# Antibody substitutions against a PepSY domain-containing protein

The target is a PepSY domain-containing protein from Chloroflexota.

Target sequence: MDPKTIKSISAQIYRQFPEMSGIAPKVRARPVPESQRAFKKPAAPTYLLNYQTKAALPEGKSISRWVRVVVDAQGKIIKITTSH

Starting antibody Fv, with each chain numbered sequentially: VH: EVQLQESGPSLVKPSQTLSLTCSVTGDSNSLFTTSWIRKFPGNKLEYMGYIVSSGRTYYHPSLKSRISITRDTSKNQYYLQLNSVTTEDTATYYCARQNLAYWGQGTSVTVSS VL: DIVLTQSPATLSVTPGDSVSLSCRASQSVDFFLHWYQQKSHESPRLLIKYADTLESGIPSRFSGSGSGTDFTLSINSVETEDFGMYFCQQDKSYPFTFGGGTKLEIK

Backbone model:
């Protein structure tokens, strides 16, 4: 996945989740589900972008915060999930 | 497939509040940002504001004192209120989702005595 | 606010011509510039995102180029279905803004 596509997705994510601003995502290709490979023409791959940081809690504690974004091969956002 | 449709009154009197609803169907729960755009007579487009997944809103500075964008996630509906309207608010109003890739059909609103 | 100036305001062409539409930003928007088509009585349609990326389902005769402040939408061999309004839009800085549009009409 090229850097321009990552920057464009990230700008959209930073607007939705300002706490992620400036965080570079970890990017991984998602495998095509086995059921789709066995019975259908293989679908184009999708990608997972994982934005992660720690949010401060009282008394010096912290909690992991993450936003996970599934995108298609053209960089269109298909799904967003969060740690809450 | 995601579909959006605007609804509301086609005629509003000056000084009243314009209230519009954007109904979303075929939605993926991962598509959270919803925007309101309007097109004036003469083909001028204005990005009015948006609401993100947390419910946080962003408004065009010229509208900030009289605009409100809200939602009801259980109904998958998004609302636009524009207070104290004038004839200058006559426009076609659109809702859009995810970087303006999905648009509603638009609803025409006339502000007139 | 970032002002987007589109030129020409109107472009009259014969089907089969190749054309270029200009969008100039008052300050750099990097590649955060998008192109939309709007035909009469229709909603805007995203054509090109991030200066040069063709949206899925858009014919390959459309292309975009540029970065920073100067952007071009090109249509290779205009078809009758291409006539209408074309708008550029930036989402680099809030408030997000649209250009004034170029009307593509039959000569």
């Amino acid at each position: 996945m090229d850097p321009k596509t990552i920057k464009s997705i990230s700008a959209q994510i930073y607007r939705q989740f300002p706490e992620m601003s400036g965080i570079a995502p970890k990017v991984r290709a998602r495998p095509v589900p086995e059921s789709q490979r066995a019975f259908k023409k293989p679908a184009a791959p999708t990608y997972l972008l994982n934005y992660q940081t720690k949010a401060a809690l009282p008394e010096g504690k912290s909690i992991s915060r993450w936003v996970r974004v599934v995108v298609d091969a053209q960089g269109k956002i298909i799904k967003i999930t969060t740690s809450h | 497939e995601v579909q959006l449709q605007e609804s509301g009154p086609s005629l509003v009197k000056p000084s009243q509040t314009l209230s519009l609803t954007c109904s979303v169907t075929g939605d993926s729960n991962s598509l959270f940002t919803t925007s309101w755009i309007r097109k004036f007579p003469g083909n001028k487009l204005e990005y009015m504001g948006y609401i993100v997944s947390s419910g946080r809103t962003y408004y065009h500075p010229s509208l900030k004192s009289r605009i409100s964008i809200t939602r009801d996630t259980s109904k998958n509906q998004y609302y636009l209120q524009l207070n104290s309207v004038t004839t200058e608010d006559t426009a076609t109003y659109y809702c859009a989702r995810q970087n303006l890739a999905y648009w509603g059909q638009g609803t025409s609103v006339t502000v007139s005595s | 606010d970032i002002v987007l100036t589109q030129s020409p305001a109107t472009l009259s062409v014969t089907p089969g011509d190749s054309v270029s539409l200009s969008c100039r930003a008052s300050q750099s928007v990097d590649f955060f510039l998008h192109w939309y088509q709007q035909k009469s009585h229709e909603s805007p349609r995203l054509l090109i995102k991030y200066a040069d990326t063709l949206e899925s389902g858009i014919p390959s005769r459309f292309s975009g180029s540029g970065s920073g402040t100067d952007f071009t939408l090109s249509i290779n061999s205009v078809e009758t279905e291409d006539f209408g309004m074309y708008f550029c839009q930036q989402d680099k800085s809030y408030p997000f803004t649209f250009g004034g549009g170029t009307k593509l009409e039959i000569k």

Nobody has measured binding here; every structure and outcome comes from computational prediction.

## Round 1: HC Y58K/HC Y102R/LC F31W

On the heavy chain (HC), Y58 grazes target R15 and P18, and Y102 hydrogen-bonds to target K76. On the light chain (LC), F31 rests against target K4, K7 and S8. The predicted effect of these substitutions is much weaker binding, so the starting design remains the baseline.

No reliable binding geometry emerges. Two added positive charges may be unwelcome near the target's basic residues, but the bulkier tryptophan could also be responsible.

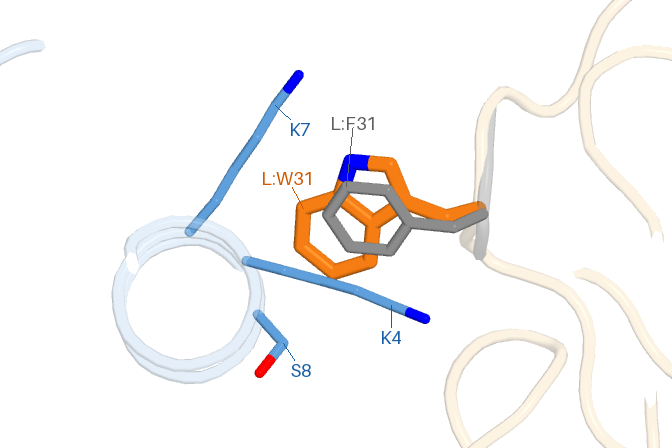
LC F31W overlaid on the earlier design's pose beside target K4, K7 and S8, with the old side chain gray, the new one orange and the target's residues blue. The close-ups each come from a single predicted structure, whose polar contacts are dashed; some don't hold up in repeat predictions, and the text doesn't count them.

## Round 2: HC S30T/S53Q/Y58N

HC S30 has no stable contact, HC S53 hydrogen-bonds to target Q16, and HC Y58 brushes target R15 and P18. The mutant is predicted to be affinity-neutral and is set aside.

HC Q53 only skims Q16, while HC T30 and N58 hold no lasting contact. HC Y50 and N99 pick up contacts with R15, perhaps offsetting the lost hydrogen bond and some lost packing elsewhere.

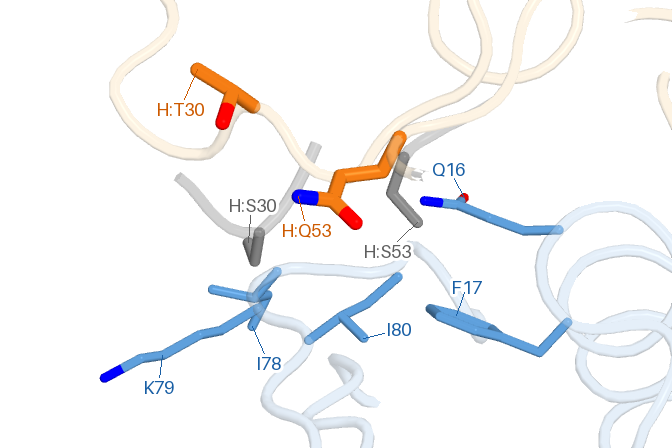
HC S53Q/S30T with target Q16, F17, I78, K79 and I80.

## Round 3: HC L31Y

HC L31, in CDR-H1, does not consistently reach the target. The tyrosine variant is computed to be about equivalent to the baseline, which stays.

HC Y31 lies against target F17, I80 and T82, hydrogen-bonds to T82 and makes a backbone hydrogen bond with Q16. These extra contacts do not explain the flat result.

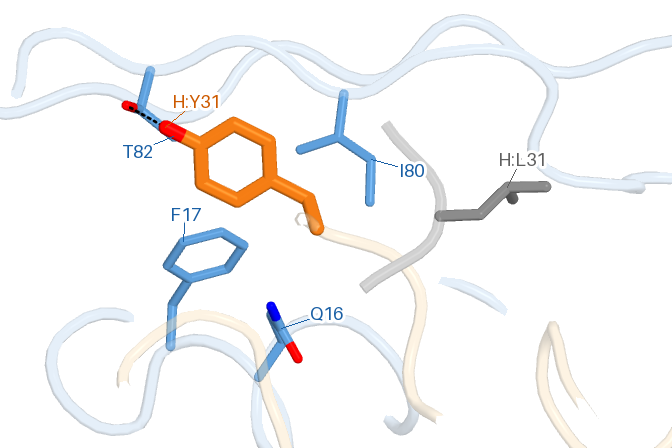
HC L31Y with target Q16, F17, I80 and T82, the old binder overlaid on the new pose.

## Round 4: HC S54T

HC S54, in CDR-H2, makes no regular contact. The expected effect of HC S54T is that binding gets neither stronger nor weaker, and it is not kept.

Threonine retains the hydroxyl and adds a methyl group, but only grazes target Q16, probably too lightly to matter. HC F32 also loses its packing with target I80.

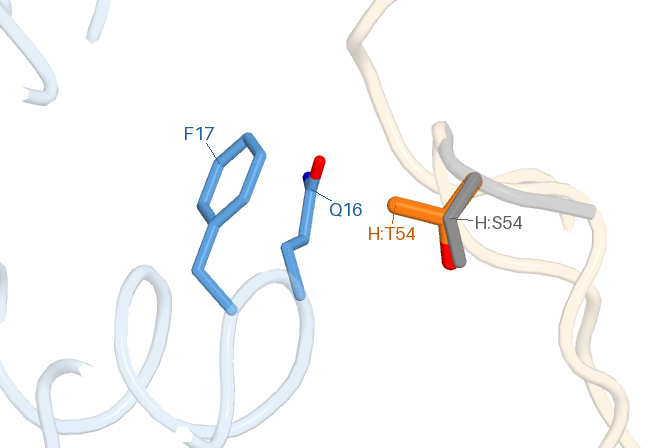
HC S54T with target Q16 and F17.

## Round 5: LC F96G

LC F96, in CDR-L3, lies against target R15. The prediction classes the glycine mutant as strongly affinity-reducing, and the baseline stands.

The complex can no longer be placed with confidence. Aromatic rings suit arginine's flat, charged end, so glycine probably removes an important support for R15, and it may also loosen the loop.

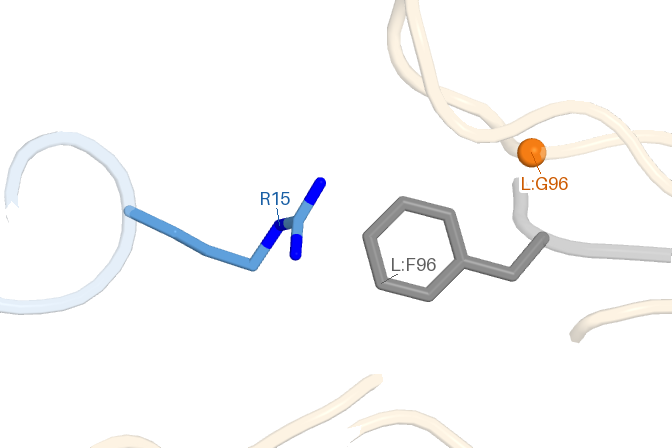
LC F96G with target R15.

## Round 6: HC S54T/LC T53R

HC S54 is out of steady contact, and LC T53, in CDR-L2, just reaches target K4. The pair is predicted to bind better and becomes the baseline.

LC R53 forms a salt bridge with target D2, hydrogen-bonds to T5, and packs along K4 and T5 despite sharing K4's charge. HC T54 brushes target Q16 and F17. Since HC S54T alone is neutral, the gain probably comes from arginine reaching the acidic residue near the start of the helix.

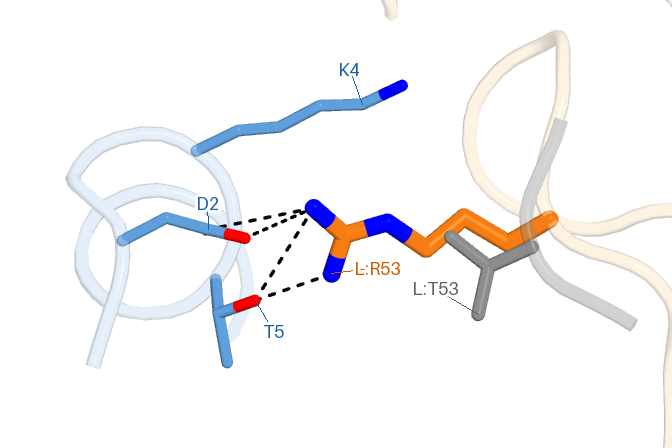
LC T53R with target D2, K4 and T5.

## Round 7: HC L31Y/Y58F

In the new baseline, HC L31 touches target I80 and makes a backbone hydrogen bond with Q16, while HC Y58 has no stable contact. The modelled effect on binding is little or none, so neither substitution is kept.

HC Y31 repeats leucine's contacts and HC F58 merely skims target R15, suggesting that neither adds much.

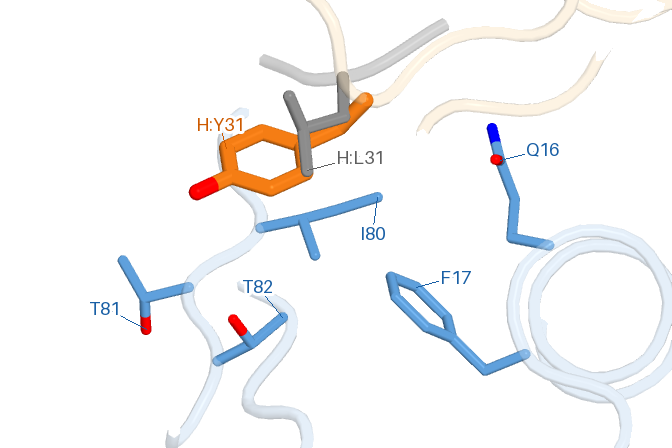
HC L31Y with target Q16, F17, I80, T81 and T82.

## Round 8: HC S53P

HC S53 hydrogen-bonds to target Q16. The proline mutant is predicted to be affinity-enhancing and takes over as the baseline.

HC P53 packs against Q16 instead, and HC L31 reaches target I78. The gain comes even though HC R56 and LC Y50 each lose a hydrogen bond too. Proline's compact ring restricts the backbone and may hold CDR-H2 in a suitable shape.

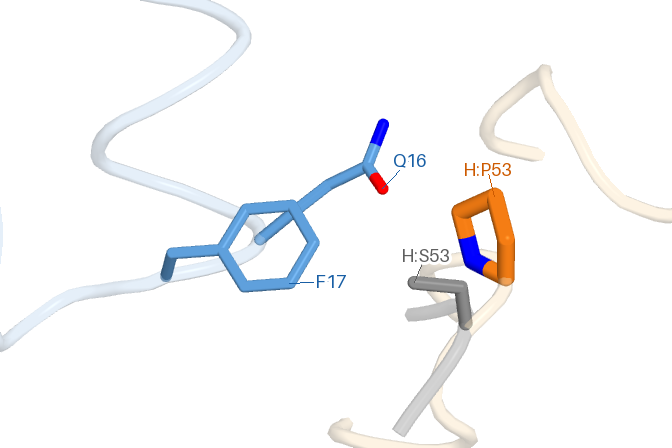
HC S53P with target Q16 and F17.

## Round 9: HC V52I

HC V52 sits against target Q16. Isoleucine is computed to bind worse than the baseline and is dropped.

HC I52 touches both Q16 and P18, but HC L31 loses target I78 and K79, and HC T54 loses F17. Despite a few gains elsewhere, the extra carbon seems to disturb a snug fit.

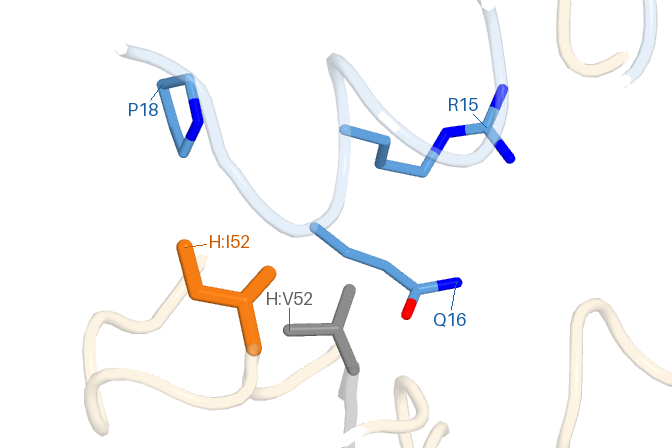
HC V52I with target R15, Q16 and P18.

## Round 10: LC Y50K/D52E/Y94A

LC Y50 packs against target S8 and makes a backbone hydrogen bond with K4. LC D52 forms a salt bridge with K4, and LC Y94 grazes target R15. The predicted effect is far weaker binding, so the baseline holds.

LC K50 hydrogen-bonds to S8, but LC E52 hardly reaches K4 and LC A94 has no steady contact. Losing both bonds to K4 while adding a positive charge nearby is a plausible cause, though no substitution is isolated.

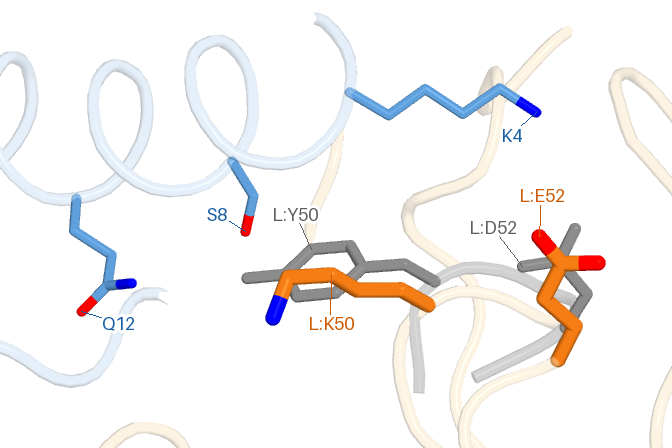
LC Y50K/D52E with target K4, S8 and Q12.

## Round 11: HC L31Y/LC R53T

HC L31 now lies along target I78, K79 and I80 and keeps its backbone bond with Q16. LC R53 engages target D2, K4 and T5. The mutant is modelled as affinity-reducing and is not carried forward.

HC Y31 preserves leucine's contacts, whereas LC T53 only brushes K4. With HC L31Y neutral in round 3, the lost bonds to D2 and T5 are the likelier cause.

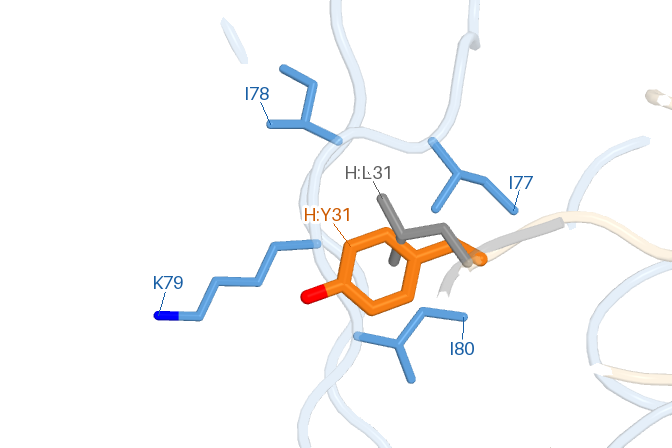
HC L31Y with target I77, I78, K79 and I80.

## Round 12: HC P53Y/LC Y50W

HC P53 rests on target Q16, while LC Y50 contacts target K4 and S8. The pair is predicted to be far worse than the baseline and is discarded.

HC Y53 adds contacts with target F17 and E19, and LC W50 adds G75. However, the antibody shifts on the target, and HC L31, T54 and R56 each lose a packing contact. One or both larger rings may fit only by displacing the interface.

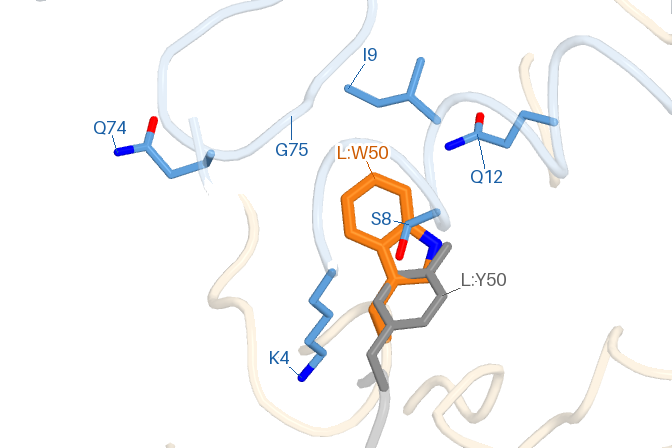
LC Y50W with target K4, S8, I9, Q12, Q74 and G75.

## Round 13: HC Y50K

HC Y50, in CDR-H2, packs against target R15. The expected effect of HC Y50K is that binding gets much weaker, leaving the baseline unchanged.

The prediction finds no dependable arrangement of the complex. Lysine removes an aromatic surface and brings a like charge toward R15, and either could be costly.

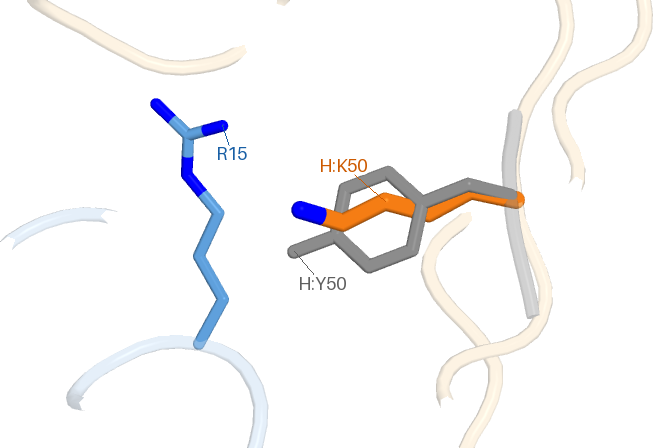
HC Y50K with target R15, overlaid on the earlier design's pose.

## Round 14: HC V52E

HC V52 offers a small nonpolar surface to target Q16. The glutamate mutant is predicted to be strongly affinity-reducing and is not kept.

No trustworthy pose results. Although target R15 is nearby, a longer, charged side chain probably fits this close packing poorly, consistent with even isoleucine losing ground.

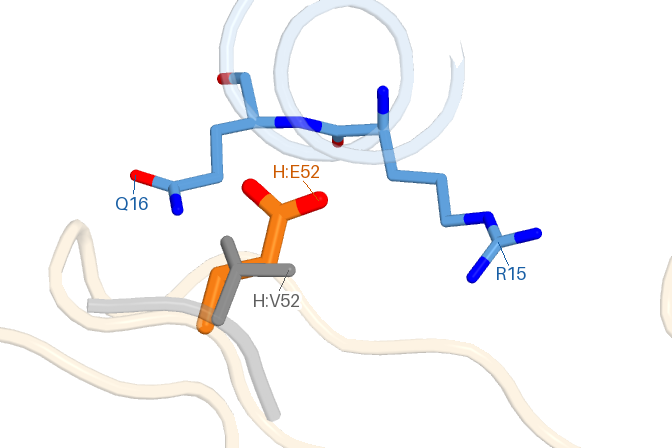
HC V52E with target R15 and Q16, overlaid on the earlier design's pose.

## Round 15: HC F32M/HC Y58F/LC Y94D

HC F32 skims target K76 and I77, HC Y58 has no lasting contact, and LC Y94 brushes target R15. The combination is computed to bind better and becomes the baseline.

HC M32 grazes K76, HC F58 packs against R15, and LC D94 only brushes R15. That arginine gains a hydrogen bond with HC Y50 and a backbone bond with LC K92, but loses its salt bridge with LC D91. HC N99 also lets go of target Q12. A better seat for R15 may explain the gain, but no single substitution can take the credit.

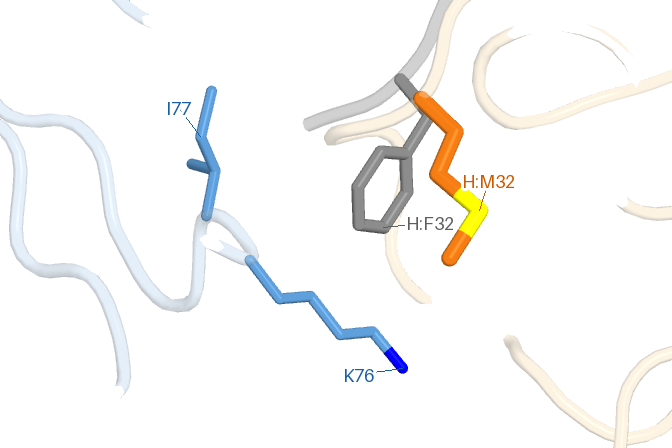
HC F32M with target K76 and I77.

## Round 16: LC Y50W/R53Q/K92D

LC Y50 contacts target K4 and S8, LC R53 engages D2, K4 and T5, and LC K92 makes a backbone hydrogen bond with R15. The computed effect is much weaker binding, and the baseline stays.

LC W50 keeps tyrosine's contacts and adds a hydrogen bond to S8, and LC D92 retains the backbone bond. LC Q53 loses steady contact altogether. That loss probably contributes, as in round 11, though the other substitutions may share the cost.

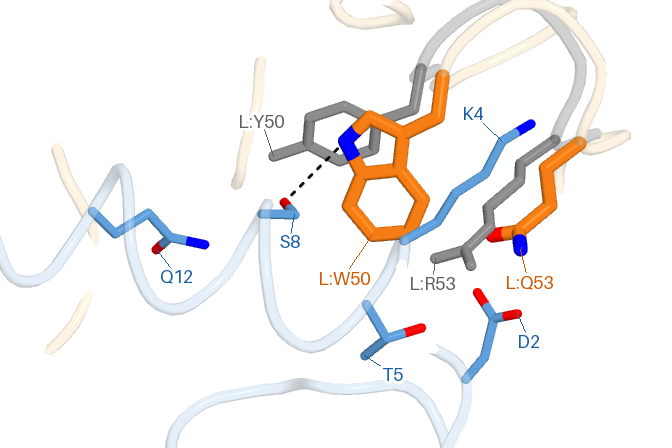
LC Y50W/R53Q with target D2, K4, T5, S8 and Q12.

## Round 17: HC T54K/LC D91N/LC D94Y

HC T54 packs against target Q16 and F17 and hydrogen-bonds to the Q16 backbone. LC D91 makes a backbone hydrogen bond with target R15, which LC D94 grazes. The mutant is predicted to be strongly affinity-reducing and is dropped.

The complex has no convincing pose. Removing two negative charges near R15 while adding a lysine may spoil the charge match, although the three effects cannot be separated.

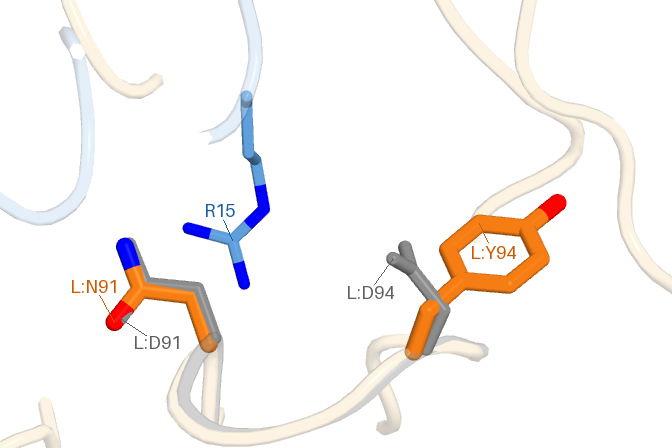
LC D91N/D94Y with target R15, overlaid on the earlier design's pose.

## The resulting design

The best design is the round 15 baseline, carrying HC F32M/S53P/S54T/Y58F and LC T53R/Y94D. It is predicted to bind far better than the starting antibody, with moderate confidence in its interface.

Final sequence: VH: EVQLQESGPSLVKPSQTLSLTCSVTGDSNSLMTTSWIRKFPGNKLEYMGYIVPTGRTFYHPSLKSRISITRDTSKNQYYLQLNSVTTEDTATYYCARQNLAYWGQGTSVTVSS VL: DIVLTQSPATLSVTPGDSVSLSCRASQSVDFFLHWYQQKSHESPRLLIKYADRLESGIPSRFSGSGSGTDFTLSINSVETEDFGMYFCQQDKSDPFTFGGGTKLEIK

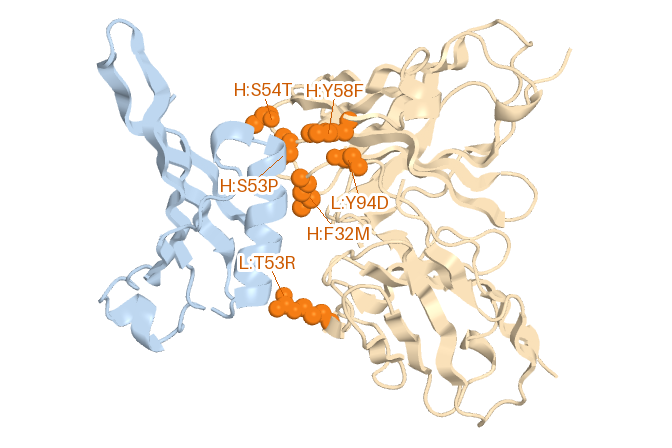
The whole final complex, with the target pale blue, the binder pale orange and side chains that differ from the start as orange spheres.

## What this target wants

The predictions favor a binder that grips the target's helix from K4 to Q16. Target R15 is best surrounded by aromatic rings, with HC Y50 and LC F96 the clearest requirements and HC F58 joining them. Acidic LC D91 and D94 nearby may help, though neither is tested alone.

Target Q16 favors compact neighbors: valine at HC 52 and proline at HC 53, with threonine accepted at HC 54. Against the target's I77–I80 strand, leucine at HC 31 is enough, and tyrosine brings no predicted gain.

Near the start of the helix, the predictions favor arginine at LC 53 to reach target D2 and T5. The best design also retains LC D30 and D52 opposite target K7 and K4, with aromatic LC F31, F32 and Y50 along the helix.

The changes to avoid are stripping rings from around R15, bringing positive charge toward it, enlarging or charging HC 52, and giving up LC R53. Replacing LC Y50 is also suspect, though it is only tried in combinations. Extra contacts alone do not ensure better predicted binding, especially when they displace existing ones.